The target was subunit IIA of a PTS lactose/cellobiose transporter from Bacillota. Its binding site lay on a helical surface that mixed exposed aromatic rings with small and charged side chains.

Target sequence: MEEIIFELIANGGTAKSLAYEAIHASEEGDFDKAESLLEEGHDYLLKAHKAQTKLITDEMNEKPVALSLLMVHAQDHLMTALEVNDLAKILIKQNRRLASLEIKIQQNQ

Starting minibinder, 83 residues: SESEEVEEVGKESRQILKEIVDNSKTFSVEDVERLINEVKRLQEILRNQREITPLVNSLLDDLDDALAFLQWLLPKKIAEAAQ

Every structure and outcome described here reflects a computed view of the interface, and none was measured in the laboratory.

The binder met the target with helices 1 and 3. At one end, binder Ile20, Val21 and Phe69 gathered around target Phe6. In the middle, binder Ser58 and Asp62 hydrogen-bonded to target Ser17. Farther along, binder Pro54 and Leu55 rested against target Tyr20.

Trial 1 combined p.Arg14Ala and p.Phe69Tyr; predicted target binding was diminished. Binder Arg14, in helix 1, had lain across target Thr14 and Leu18 and formed salt bridges with Glu21 and Glu40, whereas alanine only grazed Thr14. In helix 3, the tyrosine kept contact with target Phe6 but lost Glu3, which paired with binder Lys25. Losing the arginine was a plausible cost, although the replacements were not tested separately.

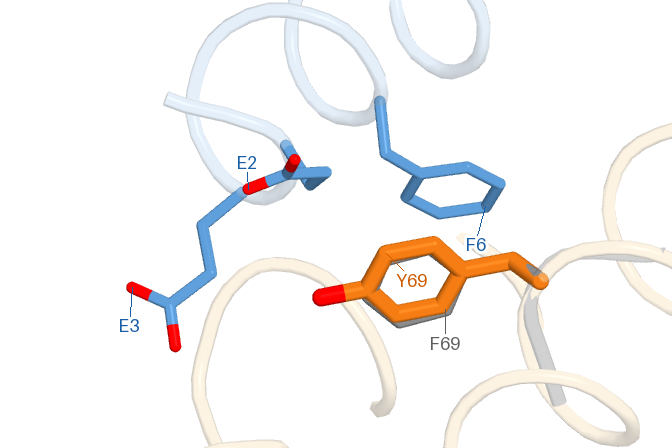
The p.Phe69Tyr replacement near target Glu2, Glu3 and Phe6, with the old side chain in gray, the new one in orange and target residues in blue. These views use one predicted model apiece and draw its polar contacts as dashes; the text counts only contacts that most of the models share.

In trial 2, the variant carrying p.Val21Trp and p.Ser24Tyr was predicted to bind far less tightly than the best design so far. Binder Val21 had touched target Phe6 and Glu7; tryptophan touched Phe6 and Ala10. The tyrosine leaned on target Glu3, which serine had only brushed. However, binder Leu17 lost target Ala10 and binder Ile20 lost target Phe6, suggesting that the added bulk on helix 1 displaced existing packing.

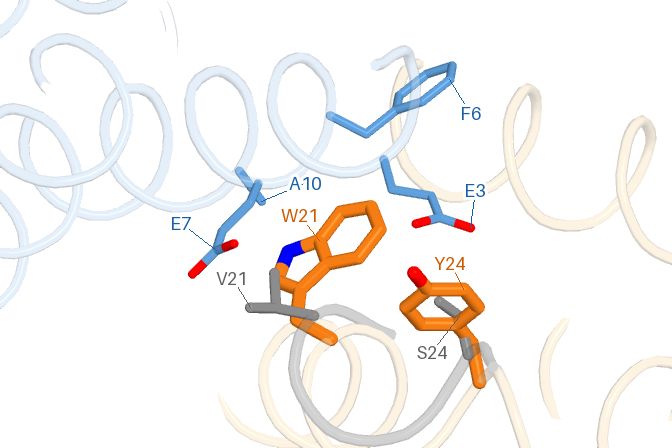
The p.Val21Trp and p.Ser24Tyr replacements with target Glu3, Phe6, Glu7 and Ala10.

Trial 3 tested p.Ala66Leu with p.Phe69Leu, and the computed verdict was detrimental. In helix 3, binder Ala66 had grazed target Phe6, yet the longer leucine found no stable partner. Binder Leu69 retained target Phe6 but lost Glu3. Binder Ile20 and Val21 also came away from target Phe6, a loss that a new salt bridge between binder Asp61 and target Lys16 apparently could not offset.

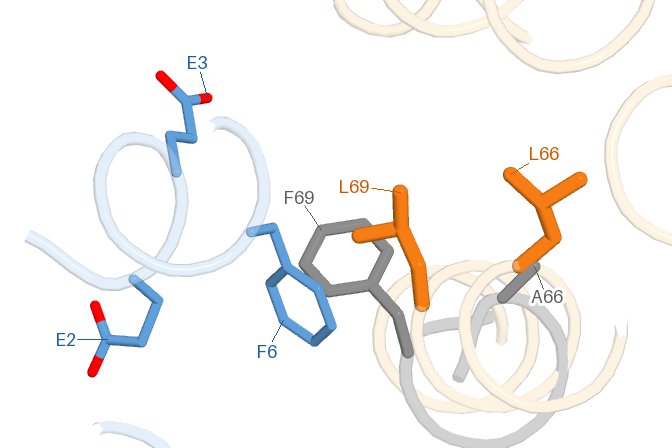
The p.Phe69Leu and p.Ala66Leu replacements with target Glu2, Glu3 and Phe6.

Trial 4 introduced p.Val21Lys; modelled target binding was diminished. The lysine stayed against target Glu7 and gained a hydrogen bond to target Asn11, but gave up the valine's contact with Phe6. A compact hydrophobic group beside that ring seemed to be worth more than the new polar bond.

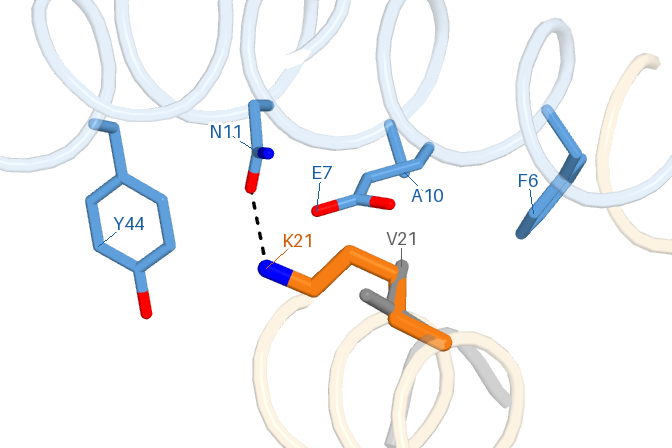
The p.Val21Lys replacement with target Phe6, Glu7 and Asn11.

In trial 5, the variant with p.Pro54Asn and p.Asp62Tyr was expected to bind far less tightly than the best design so far. Both positions lay in helix 3, and asparagine preserved the proline's contact with target Tyr20. Binder Asp62 had sat against target Gly13 and bonded to Ser17; tyrosine covered Gly13 and Thr14 without that bond. Binder Ser58 also lost its hydrogen bond to target Ser17. The large ring may have disrupted this polar patch, though a cost from removing proline could not be excluded.

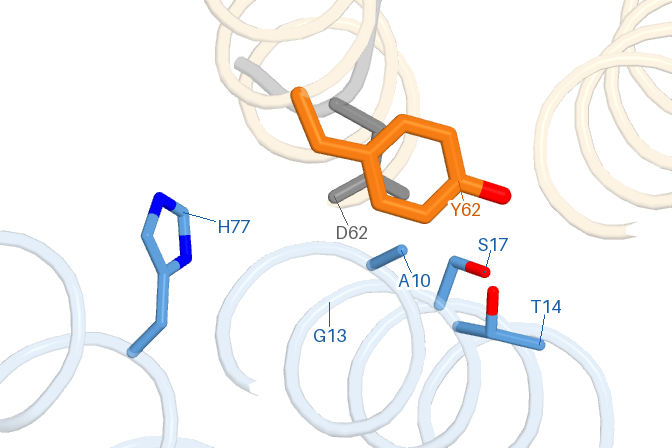
The p.Asp62Tyr replacement with target Gly13, Thr14 and Ser17.

Trial 6 paired p.Arg14Glu with p.Val21Ala, and the prediction was strongly detrimental. Binder Glu14 touched target Thr14 and hydrogen-bonded to Tyr44, but it forfeited the arginine's salt bridges and placed a negative charge beside target Glu40. Binder Ala21 scarcely reached target Phe6, Glu7 and Ala10. Charge repulsion and poorer packing could each have contributed.

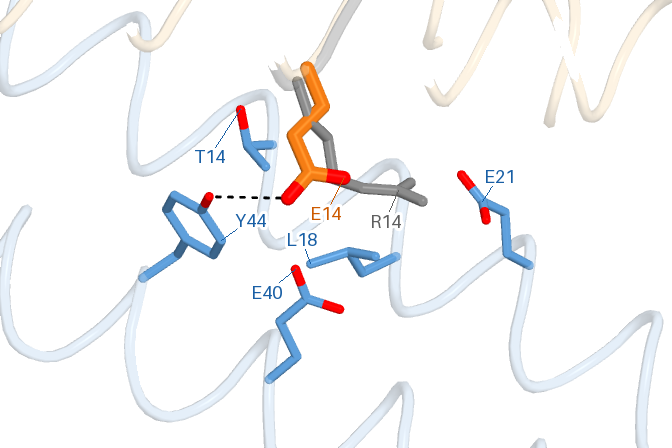
The p.Arg14Glu replacement with target Thr14, Glu21, Glu40 and Tyr44.

Trial 7 combined p.Ser58Ala and p.Ala66Val in helix 3; predicted target binding was reduced. Binder Ala58 lay against target Ser17 and Tyr20 but lacked the hydroxyl that had bonded to Ser17. Binder Val66 reached target Phe6 more fully than alanine had, while binder Val21 lost that ring. The design thus appeared to surrender a hydrogen bond while merely exchanging hydrophobic contacts.

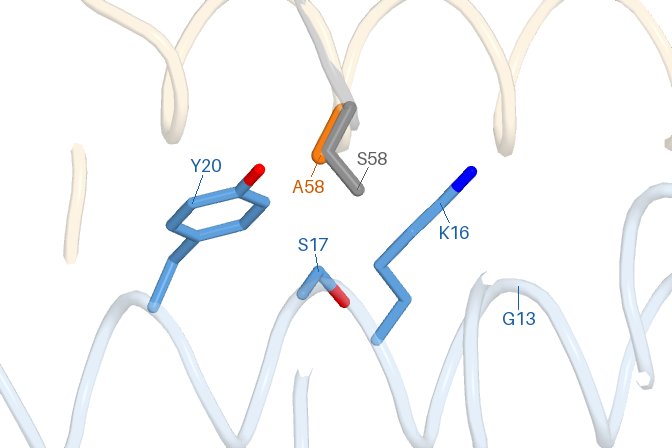
The p.Ser58Ala replacement with target Gly13, Lys16, Ser17 and Tyr20.

In trial 8, the p.Leu17Asn variant was predicted to bind about as tightly as the best design so far. Asparagine, similar to leucine in size, maintained this helix 1 position's contact with target Ala10. That contact did not seem to require a hydrophobic side chain, but the replacement brought no gain and was not retained.

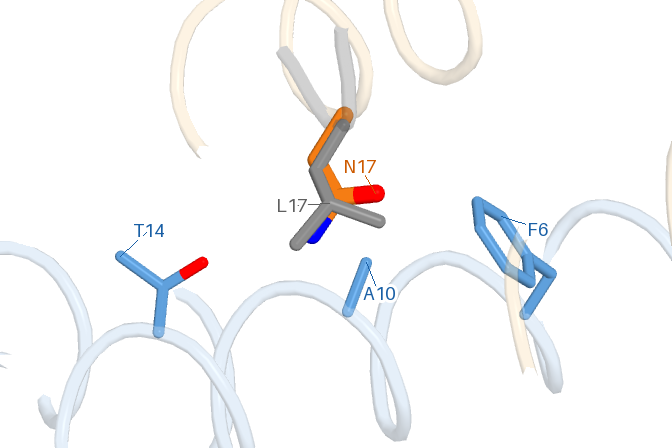
The p.Leu17Asn replacement with target Phe6, Ala10 and Thr14.

Trial 9 tested p.Ile20Thr with p.Asp62Glu, and the computed effect was inconsequential. Binder Thr20, branched like isoleucine, still met target Phe6 from helix 1. Binder Glu62 lost contact with target Gly13 but kept the hydrogen bond to Ser17. Each probably preserved enough of the original chemistry, and neither was carried forward.

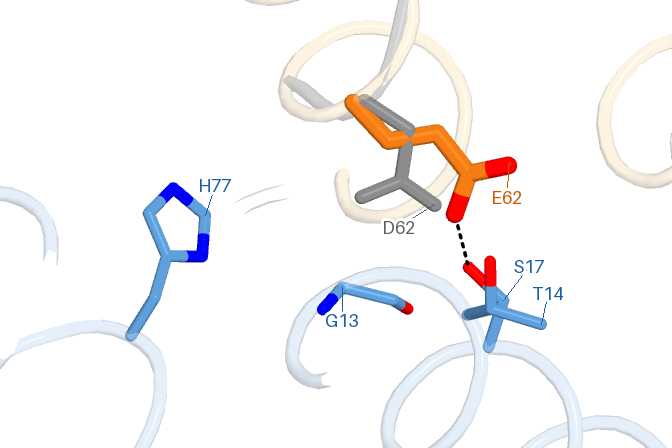
The p.Asp62Glu replacement with target Gly13, Thr14, Ser17 and His77.

Trial 10 introduced p.Asp65Tyr; modelled target binding was diminished. Binder Asp65, in helix 3, had touched target Ile9 and hydrogen-bonded to His73. Tyrosine did the same and also lay against His73, while binder Ala66 settled against target Phe6. These contacts did not explain the decline, and the starting sequence remained the best design so far.

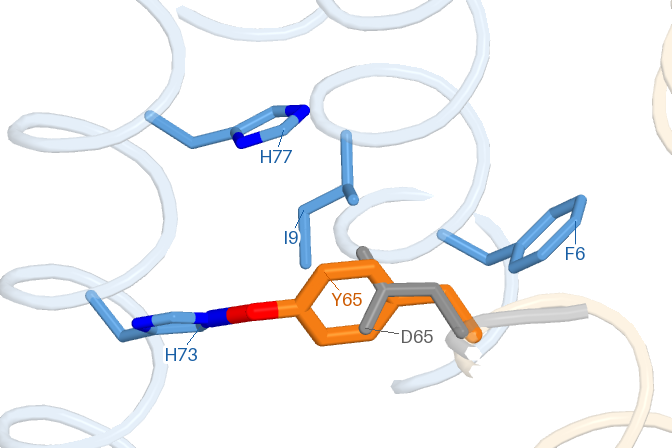
The p.Asp65Tyr replacement with target Phe6, Ile9, His73 and His77.

In trial 11, the variant carrying p.Glu8Gln and p.Leu55Tyr was predicted to bind more tightly than the best design so far. Binder position 8, in helix 1, had no stable target contact before or after. In helix 3, binder Tyr55 kept the leucine's packing against target Ser17, Tyr20 and Glu21 and added hydrogen bonds to Ser17 and Glu21. The surrounding network shifted: target Ser17 bonded to binder Arg14 in place of binder Ser58 and Asp62, and Asp62 bonded to target His77. Tyrosine's combination of a ring and a hydroxyl was the likelier cause, though it was not tested alone. Both replacements were carried forward.

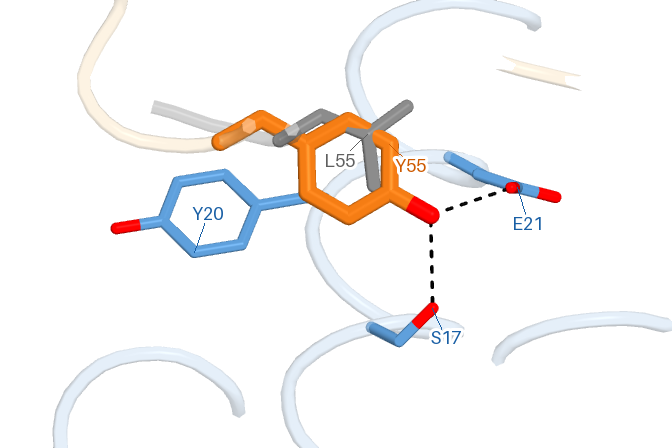
The p.Leu55Tyr replacement with target Ser17, Tyr20 and Glu21.

Trial 12 applied p.Ser3Ala and p.Tyr55Asp to this new design, and the computed verdict was detrimental. Early in helix 1, alanine removed the serine's hydrogen bond to target His24. Binder Asp55 bonded to that histidine and still touched target Tyr20, but lost Ser17 and Glu21. A short acidic side chain was probably a poor substitute for tyrosine, although either replacement could have mattered.

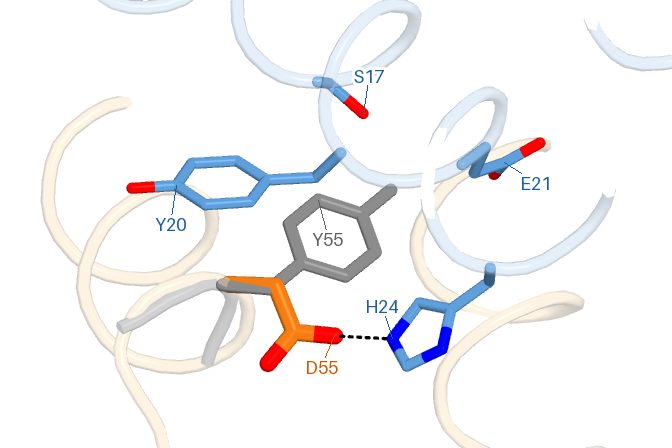
The p.Tyr55Asp replacement with target Ser17, Tyr20, Glu21 and His24.

Trial 13 introduced p.Ser28Thr; predicted target binding was preserved. Neither side chain made lasting contact with the target from this binder loop, consistent with the neutral result. The replacement was not kept.

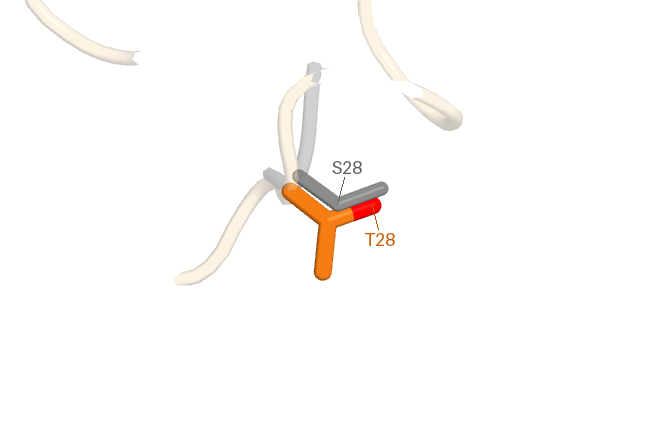
The p.Ser28Thr replacement, with no target residue near enough to be drawn.

In trial 14, the p.Lys18Ala variant was expected to bind far less tightly than the best design so far. Binder Lys18, in helix 1, had only brushed target Tyr44, and alanine made no stable contact, a difference too small to explain the result. Elsewhere, however, binder Arg14 and Tyr55 lost their hydrogen bonds to target Ser17. The lysine, a helical turn from Arg14, may have supported that network indirectly, and it stayed in the design.

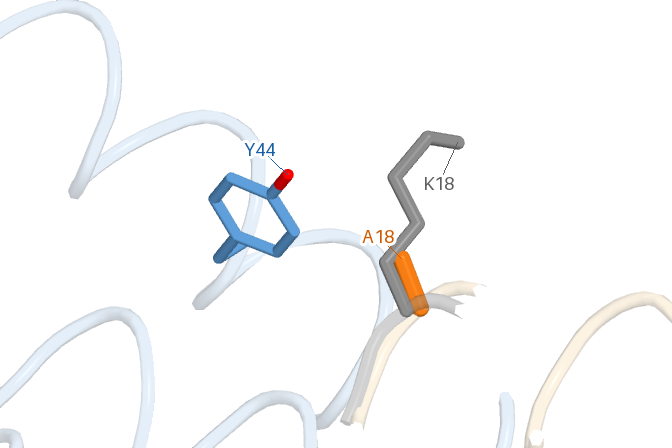
The p.Lys18Ala replacement with target Tyr44.

Trial 15 tested p.Trp72Arg, and the computed verdict was beneficial. Binder Trp72, in helix 3, had rested against target Glu2 without balancing its charge. Arginine kept the packing and added a salt bridge, and binder Lys76 also paired with the same glutamate. A long, positively charged side chain apparently suited this acidic end of the site better than an aromatic one. The replacement joined those from trial 11 in the best design so far.

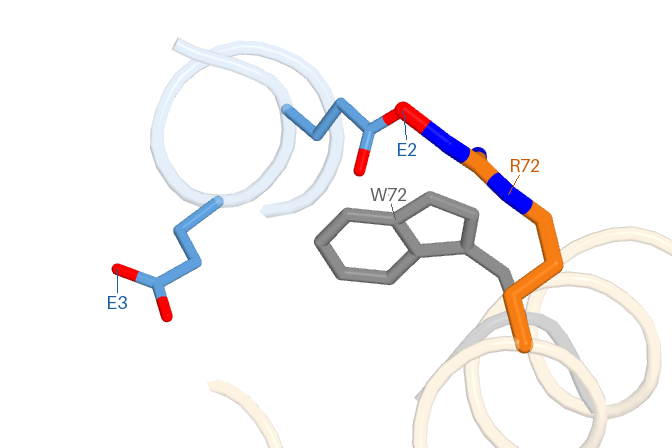
The p.Trp72Arg replacement with target Glu2 and Glu3.

Trial 16 combined p.Val39Thr and p.Tyr55Glu; modelled target binding was diminished. Binder position 39, in helix 2, had no lasting target contact in either form. Like the earlier aspartate, binder Glu55 touched target Tyr20 and bonded to His24 while losing Ser17 and Glu21. Binder Ser3 lost its bond to target His24, and binder Pro54 and Ser58 left target Tyr20. New hydrogen bonds from binder Ser58 and Asp61 to target Lys16 and His77, respectively, seemed unable to compensate.

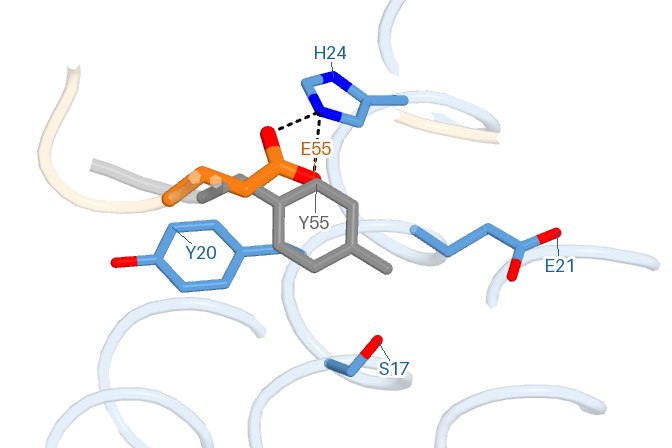
The p.Tyr55Glu replacement with target Ser17, Tyr20, Glu21 and His24.

In trial 17, the variant with p.Glu7Ala and p.Asp65Asn was predicted to bind about as tightly as the best design so far. Binder Glu7, in helix 1, had formed a salt bridge with target Lys33 but also sat near target Glu21, so alanine removed an attraction and a repulsion that may have cancelled. Binder Asn65 no longer packed against target His73, yet kept the hydrogen bond to it and the contact with Ile9. Neither replacement was retained.

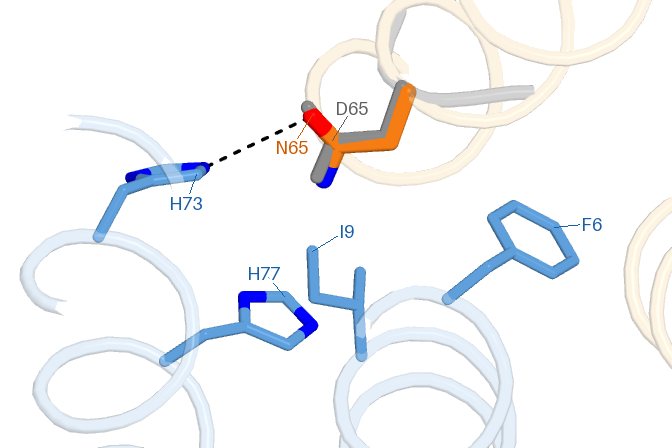
The p.Asp65Asn replacement with target Phe6, Ile9, His73 and His77.

Trial 18 tested p.Leu59Phe, and the predicted effect was detrimental. Binder Leu59, in helix 3, had only grazed target Ser17, whereas phenylalanine pressed against Ser17 and Glu21. Binder Asp62 regained its hydrogen bond to target Ser17, but binder Arg14 and Tyr55 lost theirs, as in trial 14. The extra packing probably came at the expense of a more useful polar network.

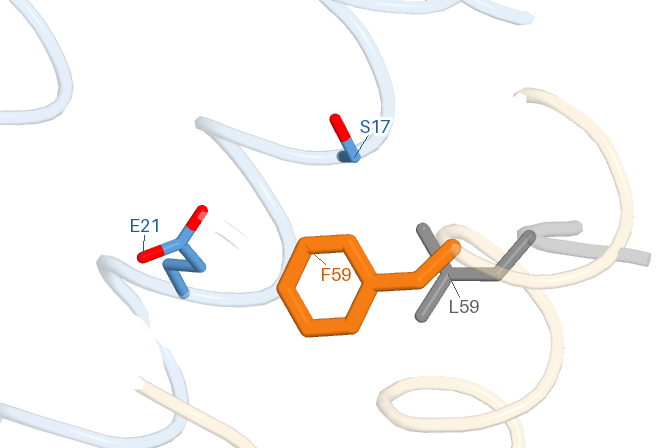
The p.Leu59Phe replacement with target Ser17 and Glu21.

The best design overall was that of trial 15, carrying p.Glu8Gln, p.Leu55Tyr and p.Trp72Arg. It was predicted to be far better than the starting binder, and its interface was modelled with confidence.

Final sequence: SESEEVEQVGKESRQILKEIVDNSKTFSVEDVERLINEVKRLQEILRNQREITPYVNSLLDDLDDALAFLQRLLPKKIAEAAQ

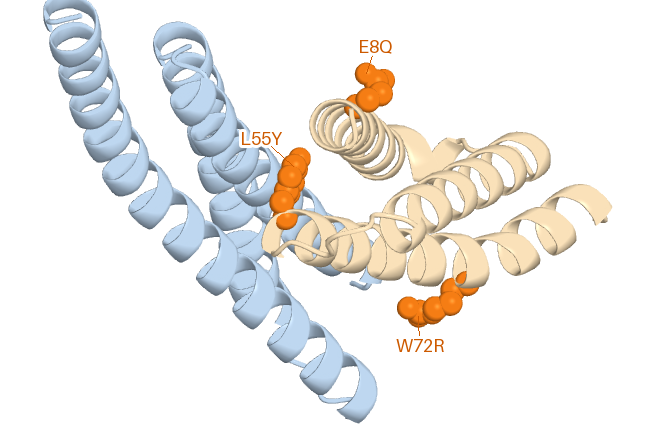
The whole final complex, with the target in pale blue, the binder in pale orange and the side chains that differ from the start as orange spheres.

Taken together, the predictions favored a polar network around target Ser17 and Glu21, supplied by arginine at binder position 14 and tyrosine at 55, with binder Lys18 retained despite its slight direct contact. Around target Phe6, they favored valine at binder position 21, phenylalanine at 69 and a small alanine at 66. Opposite target Glu2, they favored positive charge, provided by binder Arg72 and Lys76. Modestly sized hydrogen-bonding side chains suited binder positions 62 and 65, facing target His77 and His73, while binder positions 7, 17, 20 and 28 tolerated the replacements tried.

The predictions disfavored alanine at binder position 18, lysine at 21, phenylalanine at 59 and tyrosine at 65. Paired replacements also argued, less directly, against acidic residues at binder positions 14 and 55, a large ring at 62 and added bulk around target Phe6. On this surface, added contacts were favored when they matched the target's charges and hydrogen-bonding groups while leaving the existing packing in place.